How does a small helical protein hold on to a surface that mixes charged groups with nonpolar ones? The site here, on cytochrome c from Pseudomonadota, sets arginines and acidic residues among methionine, tryptophan, tyrosine and exposed stretches of glycine and alanine. A binder has to cover the nonpolar parts without burying charges that have no partner.

The target sequence is: MRHMMLVLSLLLPATLAQAQPPAPPQDTRQLVSMPDLPRSLMRSDMQDHLLALNEIIGHLAENKFDAAAETAEKRMGQSSMGKHAYIARGQGPGRFMPDTMRQMGWNMHDAATEFARVAKSGDQAKSLAALQQVTSSCAACHMSFRTR

The starting design, a 78-residue minibinder, is: MKTLTEQIQELLDELKKLIEDKIANPESDTSKFRADFIAVMNKARIKVNDAYDEGEDEDVVNALELELYDLIKISAAL

The predicted pose of the binder on its target:
Amino acid sequence: MRHMMLVLSLLLPATLAQAQPPAPPQDTRQLVSMPDLPRSLMRSDMQDHLLALNEIIGHLAENKFDAAAETAEKRMGQSSMGKHAYIARGQGPGRFMPDTMRQMGWNMHDAATEFARVAKSGDQAKSLAALQQVTSSCAACHMSFRTR
Amino acid sequence: MKTLTEQIQELLDELKKLIEDKIANPESDTSKFRADFIAVMNKARIKVNDAYDEGEDEDVVNALELELYDLIKISAAL
Repeated sequence: MRHMMLVLSLLLPATLAQAQPPAPPQDTRQLVSMPDLPRSLMRSDMQDHLLALNEIIGHLAENKFDAAAETAEKRMGQSSMGKHAYIARGQGPGRFMPDTMRQMGWNMHDAATEFARVAKSGDQAKSLAALQQVTSSCAACHMSFRTR
Repeated sequence: MKTLTEQIQELLDELKKLIEDKIANPESDTSKFRADFIAVMNKARIKVNDAYDEGEDEDVVNALELELYDLIKISAAL
């Protein structure tokens, strides 16, 4: 009798969806490969920039606008660019960065020099707005790229 | 046909002129000076990287790179 096979085809194994724990968040940032020297120089600069930001915020909290400006320009501004160029001799971190990452780094240095100029006015609200442009440049790069 | 190192030198000369003009007229528009300087500076940064990538003489390119950063540092004080 040819009618029992139709009932069996409706019993194809429903794969029970196993409840799995949520996957850890994927790191979608672009991996950037660098030789050891430029990678070490960049990591040192990232640590120094975090320390500089902490000092700048401390100076602003005490209304020490000239000290905030000086710290920003020397440690993060255009004046800090090329501090490794003599030792690195073309092996600086920027050479190994994708174009967009390099531009974000340049924008950070330019924003830090602009912050230093604005902070000398002694206006707290304008200084914080300019500082936000510096940290926006940091965030843009750190949300897009990784070295490991 | 200009070499990459010759193109870098021309951009450095433009930066020097911007600096000289700002020093000669310190009350001139600082925002315009900053914008004009950054535009030429960014072209020079790109050309330095291109020169390294194309395998130009590293001693020559490094000397031009160091001069670029000296000009940038001067500009930040203006």

It faces the target with its second and third helices. All structures here are predictions, and every effect on binding is computed from their interfaces rather than measured. Each step makes one substitution in the binder and is compared with the best design so far, initially the starting design.

What happens with Tyr69Gln? This tyrosine, in the binder's third helix, rests against the target's Met81, Gly82 and Ala85.

Result: The design ranks far worse, and Tyr69 stays. No reliable complex is predicted, so there are no new contacts to inspect. A flexible, polar amide is probably a poor replacement for a broad ring on this largely nonpolar patch.

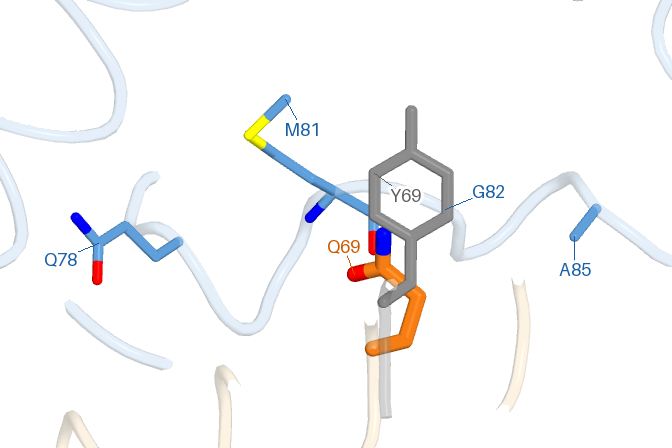
Tyr69Gln near target Gln78, Met81, Gly82 and Ala85, with the old side chain gray, the new one orange and the target's residues blue. These views use one predicted model apiece and draw its polar contacts as dashes; the text goes by what most predictions agree on, which may be fewer bonds.

How does Ala76Glu fare? Near the end of the third helix, the alanine only grazes the target's Glu73, Gln78, Ser79 and Thr113.

Result: This substitution is predicted to be very damaging and is dropped. The model cannot place the binder with confidence. Glutamate may be too large for the space, and its charge may be repelled by the target's Glu73.

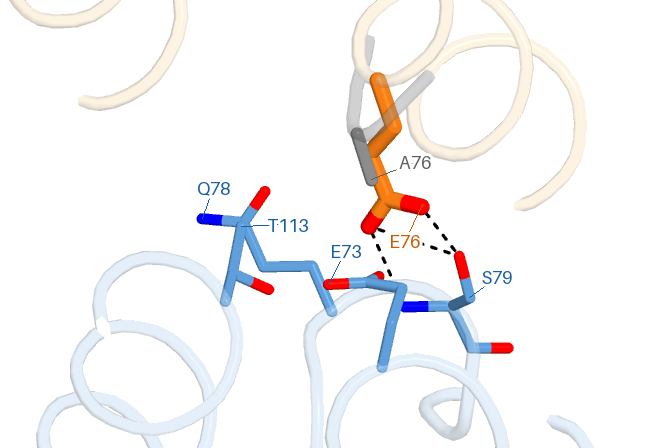
Ala76Glu with target Glu73, Gln78, Ser79 and Thr113.

What does Tyr69Asp do? It puts a short acid in place of the ring lying on the target's Met81, Gly82 and Ala85.

Result: Predicted affinity falls steeply, again without a trustworthy binding mode, and tyrosine is retained. Aspartate would cover little of the patch and would be costly to strip of water. Like glutamine, it suggests that this spot is unsuited to polar replacements for the ring.

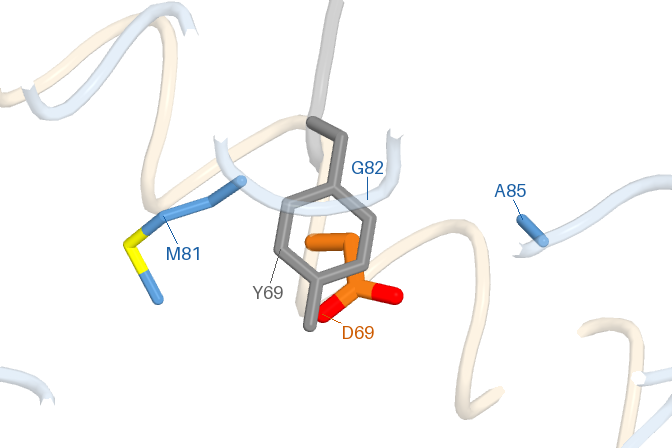
Tyr69Asp with target Met81, Gly82 and Ala85.

What is the effect of Leu66Lys? One turn earlier in the same helix, the leucine sits against the target's Ala85 and Tyr86.

Result: The variant ranks worse and is set aside. Lysine makes no lasting contact with the target, and the binder also loses both the Asn62 hydrogen bond and the Tyr69 packing at target Ala85. A charged tip probably prefers water to this nonpolar surface, loosening its neighbors too.

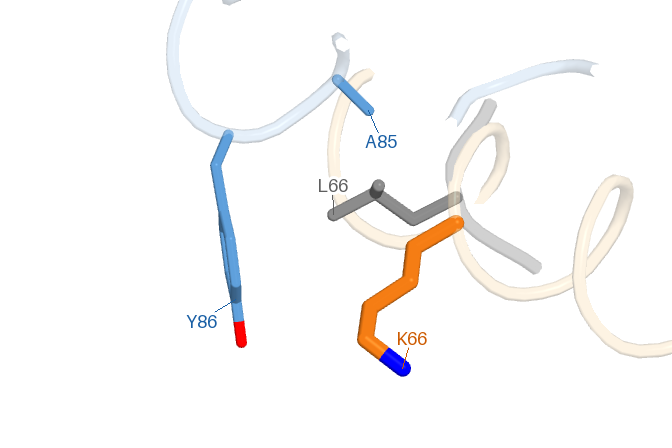
Leu66Lys with target Ala85 and Tyr86.

How does Tyr69Phe compare? It removes just the hydroxyl from the residue covering the target's Met81, Gly82 and Ala85.

Result: The substitution is predicted to be tolerated, with no clear gain, so Tyr69 remains. Phenylalanine covers the same residues, although some contacts elsewhere lapse, including binder Ile38 against target Asp110. Taken with glutamine and aspartate, this implies that the ring matters and the hydroxyl is dispensable.

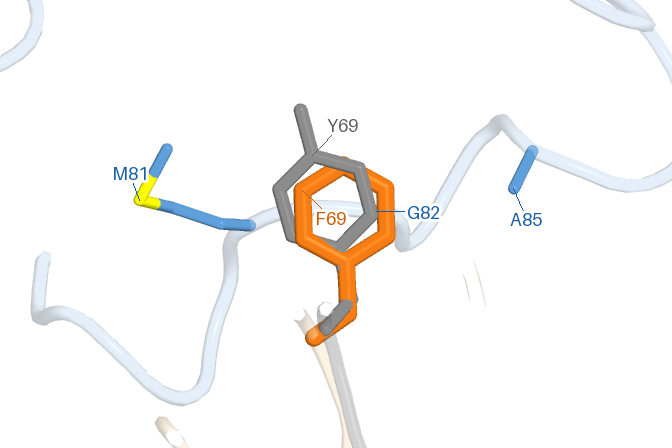
Tyr69Phe with target Met81, Gly82 and Ala85.

What follows from Asn49Tyr? This asparagine, in the binder's second helix, makes only glancing contact with the target's Gly94, Arg95 and Arg102.

Result: Predicted affinity rises sharply, and this becomes the best design so far. Tyrosine now lies against all of those residues. Glycine leaves room for a ring, and arginines offer long, flat side chains to lean on, which probably explains the gain. It comes even though binder Asn62 loses its hydrogen bonds to target Ala85 and Arg89.

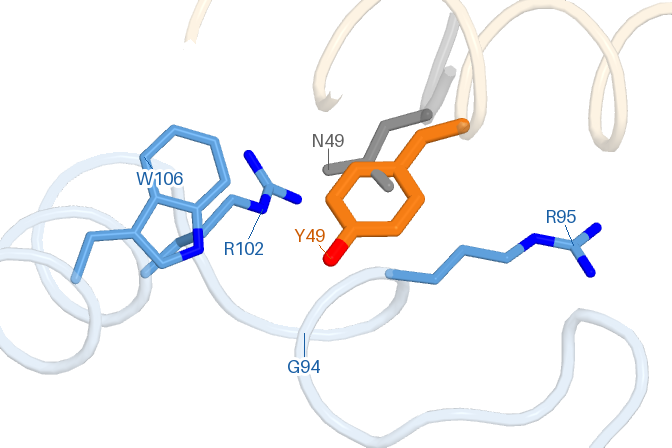
Asn49Tyr with target Gly94, Arg95, Arg102 and Trp106.

With Tyr49 in place, what does Asp36Glu do? The aspartate belongs to the second helix and has no consistent contact with the target.

Result: The design ranks about the same, and the substitution is not kept. Glutamate is equally out of contact, although binder Arg34 settles against target Arg117. Little change is expected when an acid away from the interface is simply lengthened.

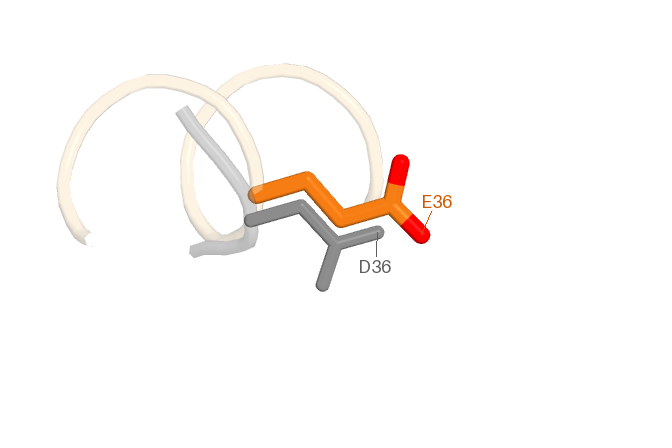
Asp36Glu, with no target residue close enough to be drawn.

How does the design respond to Asn42Val? The asparagine, midway along the second helix, presses against the target's Trp106.

Result: Predicted affinity is lower, so Asn42 stays. Valine only brushes the tryptophan. It is more hydrophobic, but its short, branched shape seems to meet the ring less well, so matching a nonpolar partner in character is apparently not enough.

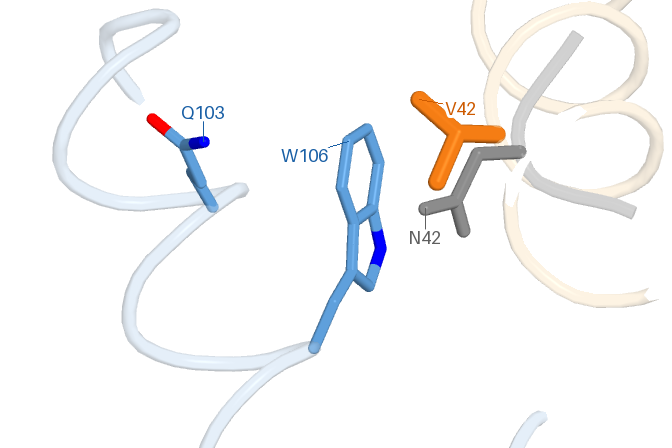
Asn42Val with target Gln103 and Trp106.

What comes of Tyr52Asn? Toward the end of the second helix, this tyrosine spans the target's Arg89, Gly90 and Arg95.

Result: Predicted affinity is essentially unchanged, and the best design so far stands. Asparagine touches only Arg95, while binder Glu58 forms a salt bridge with target Arg89. That pairing may offset the lost packing, or the ring may contribute little to begin with.

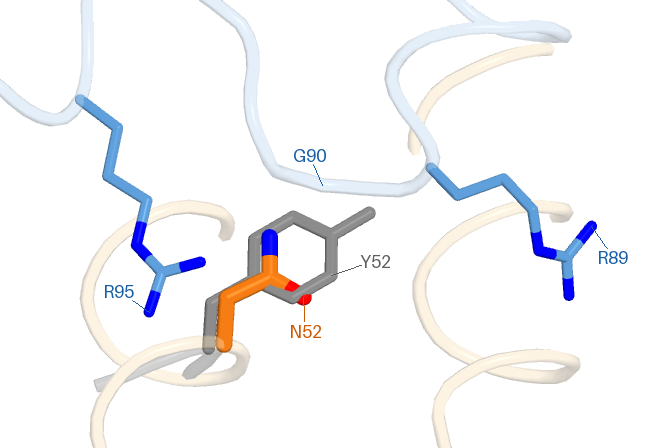
Tyr52Asn with target Arg89, Gly90 and Arg95.

What about Glu65Gln? It neutralizes a third-helix residue that now only skims the target's Ala85 and Gly90.

Result: This is predicted to be tolerated but brings no advantage and is not adopted. Glutamine keeps a faint touch on Gly90. Elsewhere, binder Arg34 meets target Arg117, and binder Tyr52 leaves target Arg89. The acid had no salt bridge to the target, which may be why its charge is not missed.

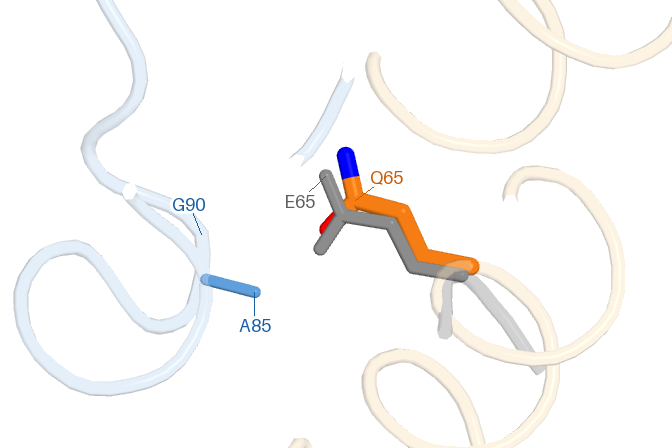
Glu65Gln with target Ala85 and Gly90.

How does Tyr52Ile fare? Here a branched hydrocarbon replaces the ring that touches the target's Arg89, Gly90 and Arg95.

Result: The variant ranks level with the best design so far, which keeps Tyr52. Isoleucine contacts Arg95 alone. Other contacts shift: binder Arg45 trades target Met81 for a salt bridge with Asp110, and binder Asn42 and Ile46 come off target Trp106. Since both a polar and a nonpolar replacement are accepted, position 52 appears undemanding.

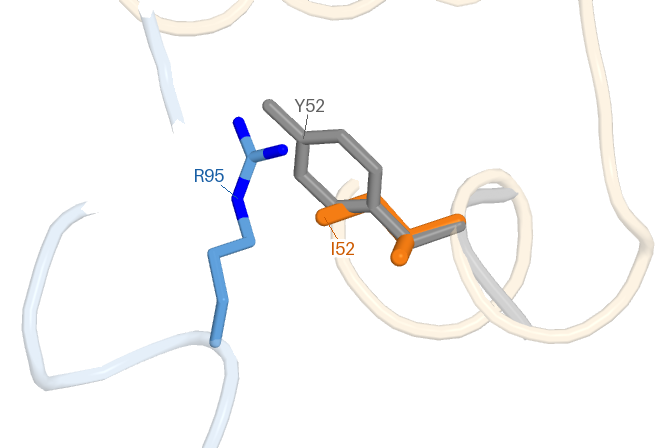
Tyr52Ile with target Arg95, the old binder laid onto the new pose.

What does Arg45Met do? This second-helix arginine lies along the target's Met81 and Trp106.

Result: Predicted affinity falls a long way, and the arginine is retained. Methionine still meets Trp106 but no longer Met81. Binder Arg34 gains a salt bridge to target Asp110, evidently without making up the loss. Arginine's reach may matter, as may a positive charge beside the tryptophan ring.

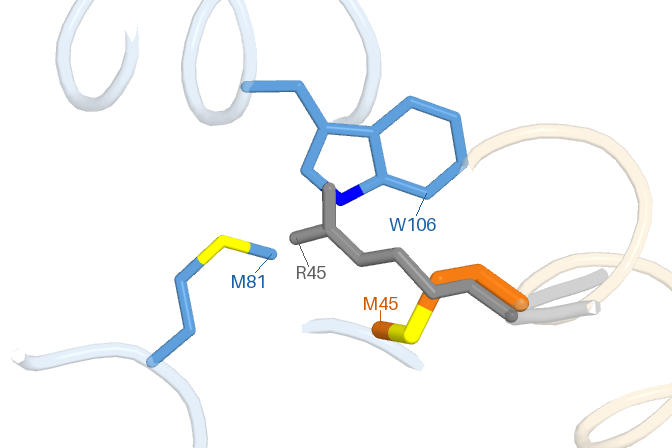
Arg45Met with target Met81 and Trp106.

What is the effect of Tyr49Asp? It exchanges the ring resting on the target's Gly94, Arg95 and Arg102 for a small acid.

Result: The design ranks worse, so Tyr49 stays. Aspartate just reaches Arg102 and forms no salt bridge, although binder Asn62 recovers its hydrogen bonds to target Ala85 and Arg89. An opposite charge near arginines seems less useful here than a side chain that fills the space.

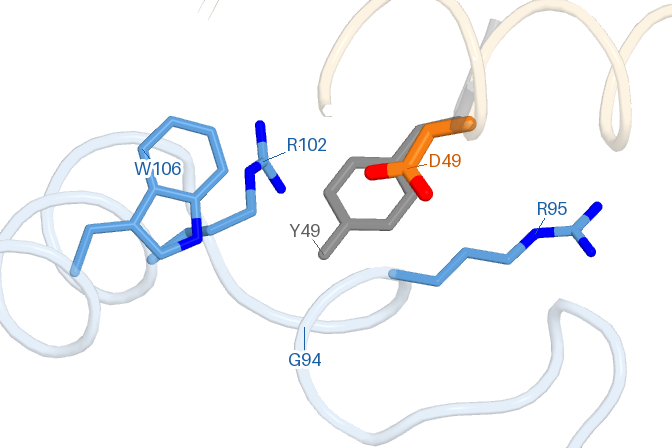
Tyr49Asp with target Gly94, Arg95, Arg102 and Trp106.

How does Arg45Trp turn out? A bulky aromatic takes the place of the arginine bridging the target's Met81 and Trp106.

Result: It is predicted to be damaging and is discarded. The new ring misses Trp106 and hardly touches Met81, and binder Ile46 also loses Trp106. Binder Arg34 again pairs with target Asp110. Neither methionine nor tryptophan reproduces the bridge, which suggests that arginine's length, flexibility or charge suits this position better than plain hydrophobicity.

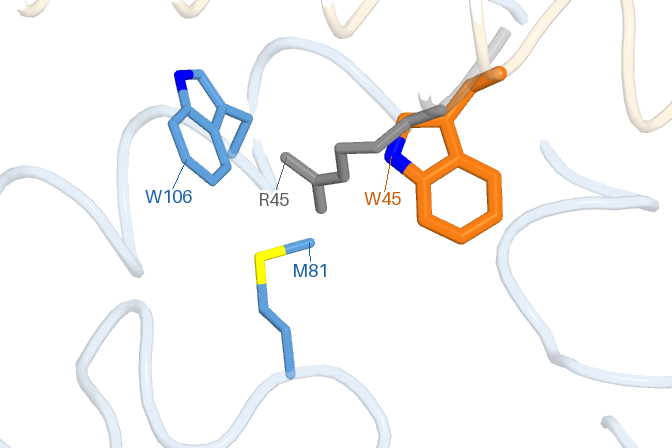
Arg45Trp with target Met81 and Trp106.

What happens with Tyr49Arg? A long, positive side chain replaces the ring set against the target's Gly94, Arg95 and Arg102.

Result: Predicted affinity is much lower, and tyrosine is kept. The arginine finds a salt bridge with target Asp99 but sits near the like charge of Arg102, and binder Tyr52 loses target Arg95. Repulsion and lost packing probably outweigh the new pairing. Of the residues tried at position 49, only tyrosine packs well on this patch.

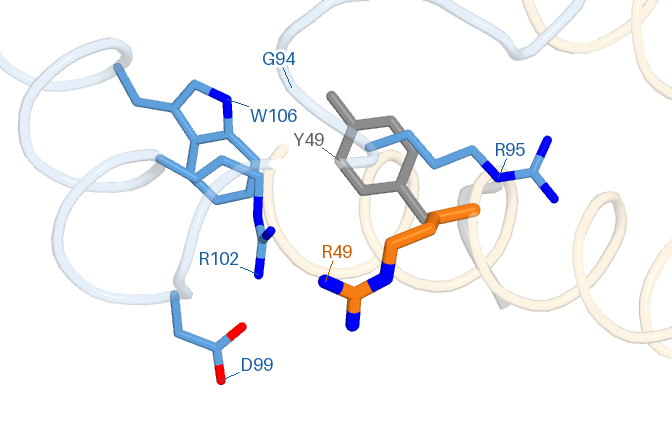
Tyr49Arg with target Gly94, Arg95, Asp99, Arg102 and Trp106.

What follows from Ser75Arg? The serine, near the end of the third helix, is in marginal contact with the target's Gln78.

Result: The variant ranks far worse and is not carried forward. Arginine forms a hydrogen bond to Gln78, and binder Leu66 gains contact with target Tyr86. These contacts do not explain the drop, and they show that an added hydrogen bond need not improve a prediction.

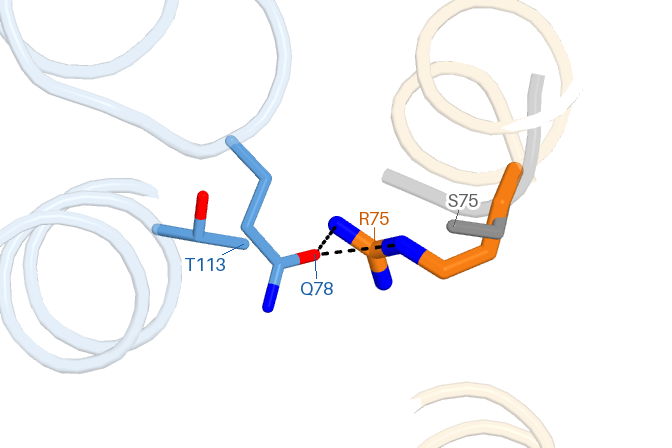
Ser75Arg with target Gln78 and Thr113.

What does Glu58Lys do? It reverses a charge at the start of the third helix, where the glutamate only grazes the target's Arg89.

Result: Predicted affinity holds steady, and Glu58 remains. Lysine lies against Arg89 despite their like charges, while binder Glu65 and Leu66 settle on target Ala85 and Tyr86, respectively. At this edge of the site, the charged tips can probably stay apart in water.

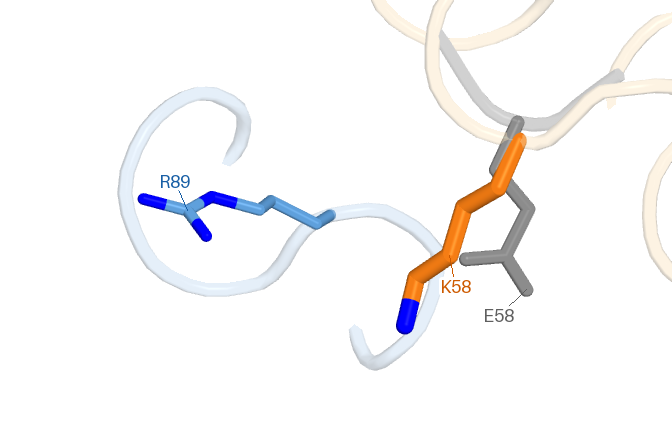
Glu58Lys with target Arg89.

How does Asn62Phe compare? In the best design so far, this third-helix asparagine rests on the target's Arg89 without its original hydrogen bonds.

Result: The substitution is predicted to be advantageous and joins Tyr49 in the new best design so far. Phenylalanine contacts target Ala85 and Tyr86 as well as Arg89. Binder Leu66 also packs against Tyr86, while binder Tyr52 lets go of Arg89. The ring likely helps by extending nonpolar coverage where the amide had no hydrogen bond to the target left to lose.

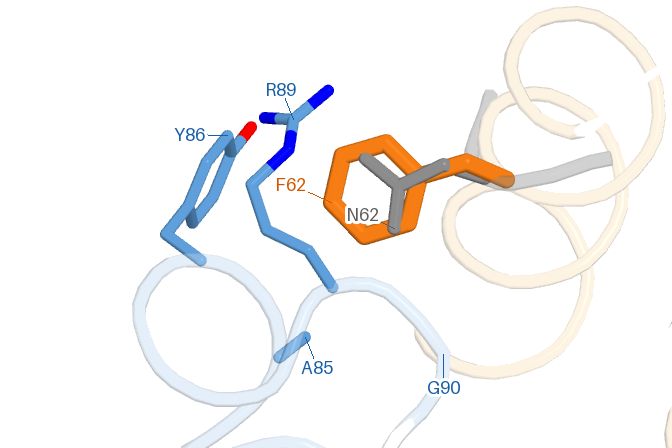
Asn62Phe with target Ala85, Tyr86, Arg89 and Gly90.

With Tyr49 and Phe62 present, what comes of Met41Arg? This second-helix methionine lightly touches the target's Gln78, Met81 and Asp110.

Result: The design ranks better, and the substitution is kept. Arginine lies against Met81 and forms a salt bridge with Asp110, while the backbone of binder Ala76 gains a hydrogen bond to target Arg117. Arginine probably suits this mixed spot because its stem can cover the methionine as its tip reaches the acid.

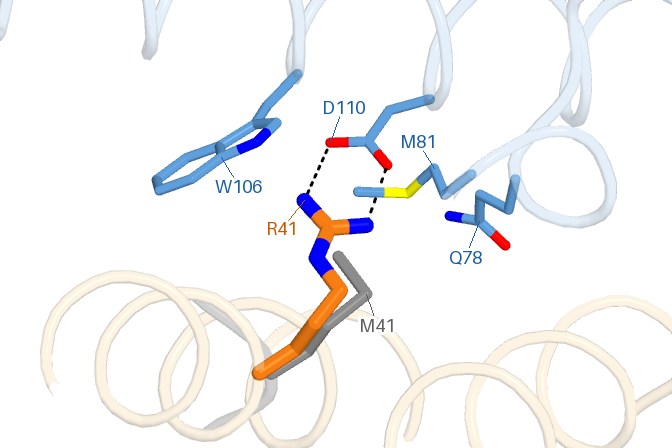
Met41Arg with target Gln78, Met81, Trp106 and Asp110.

The best design overall carries Met41Arg, Asn49Tyr and Asn62Phe. It ranks far better than the start, and its interface is predicted with confidence.

Its sequence is: MKTLTEQIQELLDELKKLIEDKIANPESDTSKFRADFIAVRNKARIKVYDAYDEGEDEDVVFALELELYDLIKISAAL

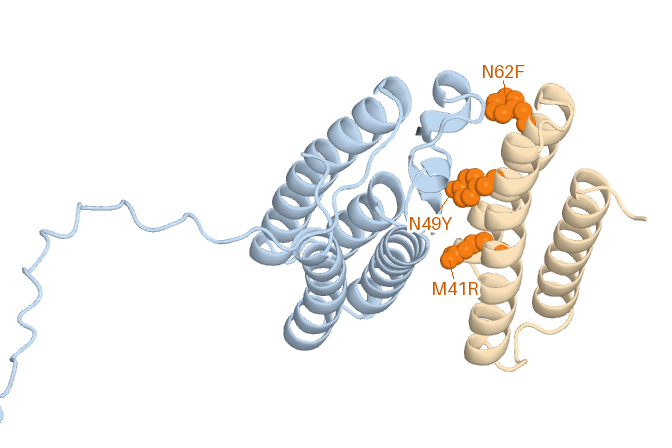
The whole final complex, with the target pale blue, the binder pale orange and the side chains that differ from the start as orange spheres.

What, then, does this target want from a binder? The predictions favor aromatic rings on its shallow patches: tyrosine at binder position 49 against target Gly94, Arg95 and Arg102, phenylalanine at 62 against Ala85, Tyr86 and Arg89, and tyrosine or phenylalanine at 69 over Met81, Gly82 and Ala85. Between the last two rings, they favor leucine at 66.

Around the target's Met81, Trp106 and Asp110, they favor arginine at binder positions 41 and 45, with asparagine rather than valine at 42. Binder Asp53 and Asp59 make modelled salt bridges to target Arg95 and Arg89, though neither was varied. Binder positions 36, 52, 58 and 65 accept the replacements tried.

The predictions disfavor glutamine or aspartate at binder position 69, either charge at 49, lysine at 66, methionine or tryptophan at 45, and large charged replacements for Ser75 and Ala76. On the whole, they reward side chains that lie closely along the target, and a new salt bridge appears to help most when it comes with such packing.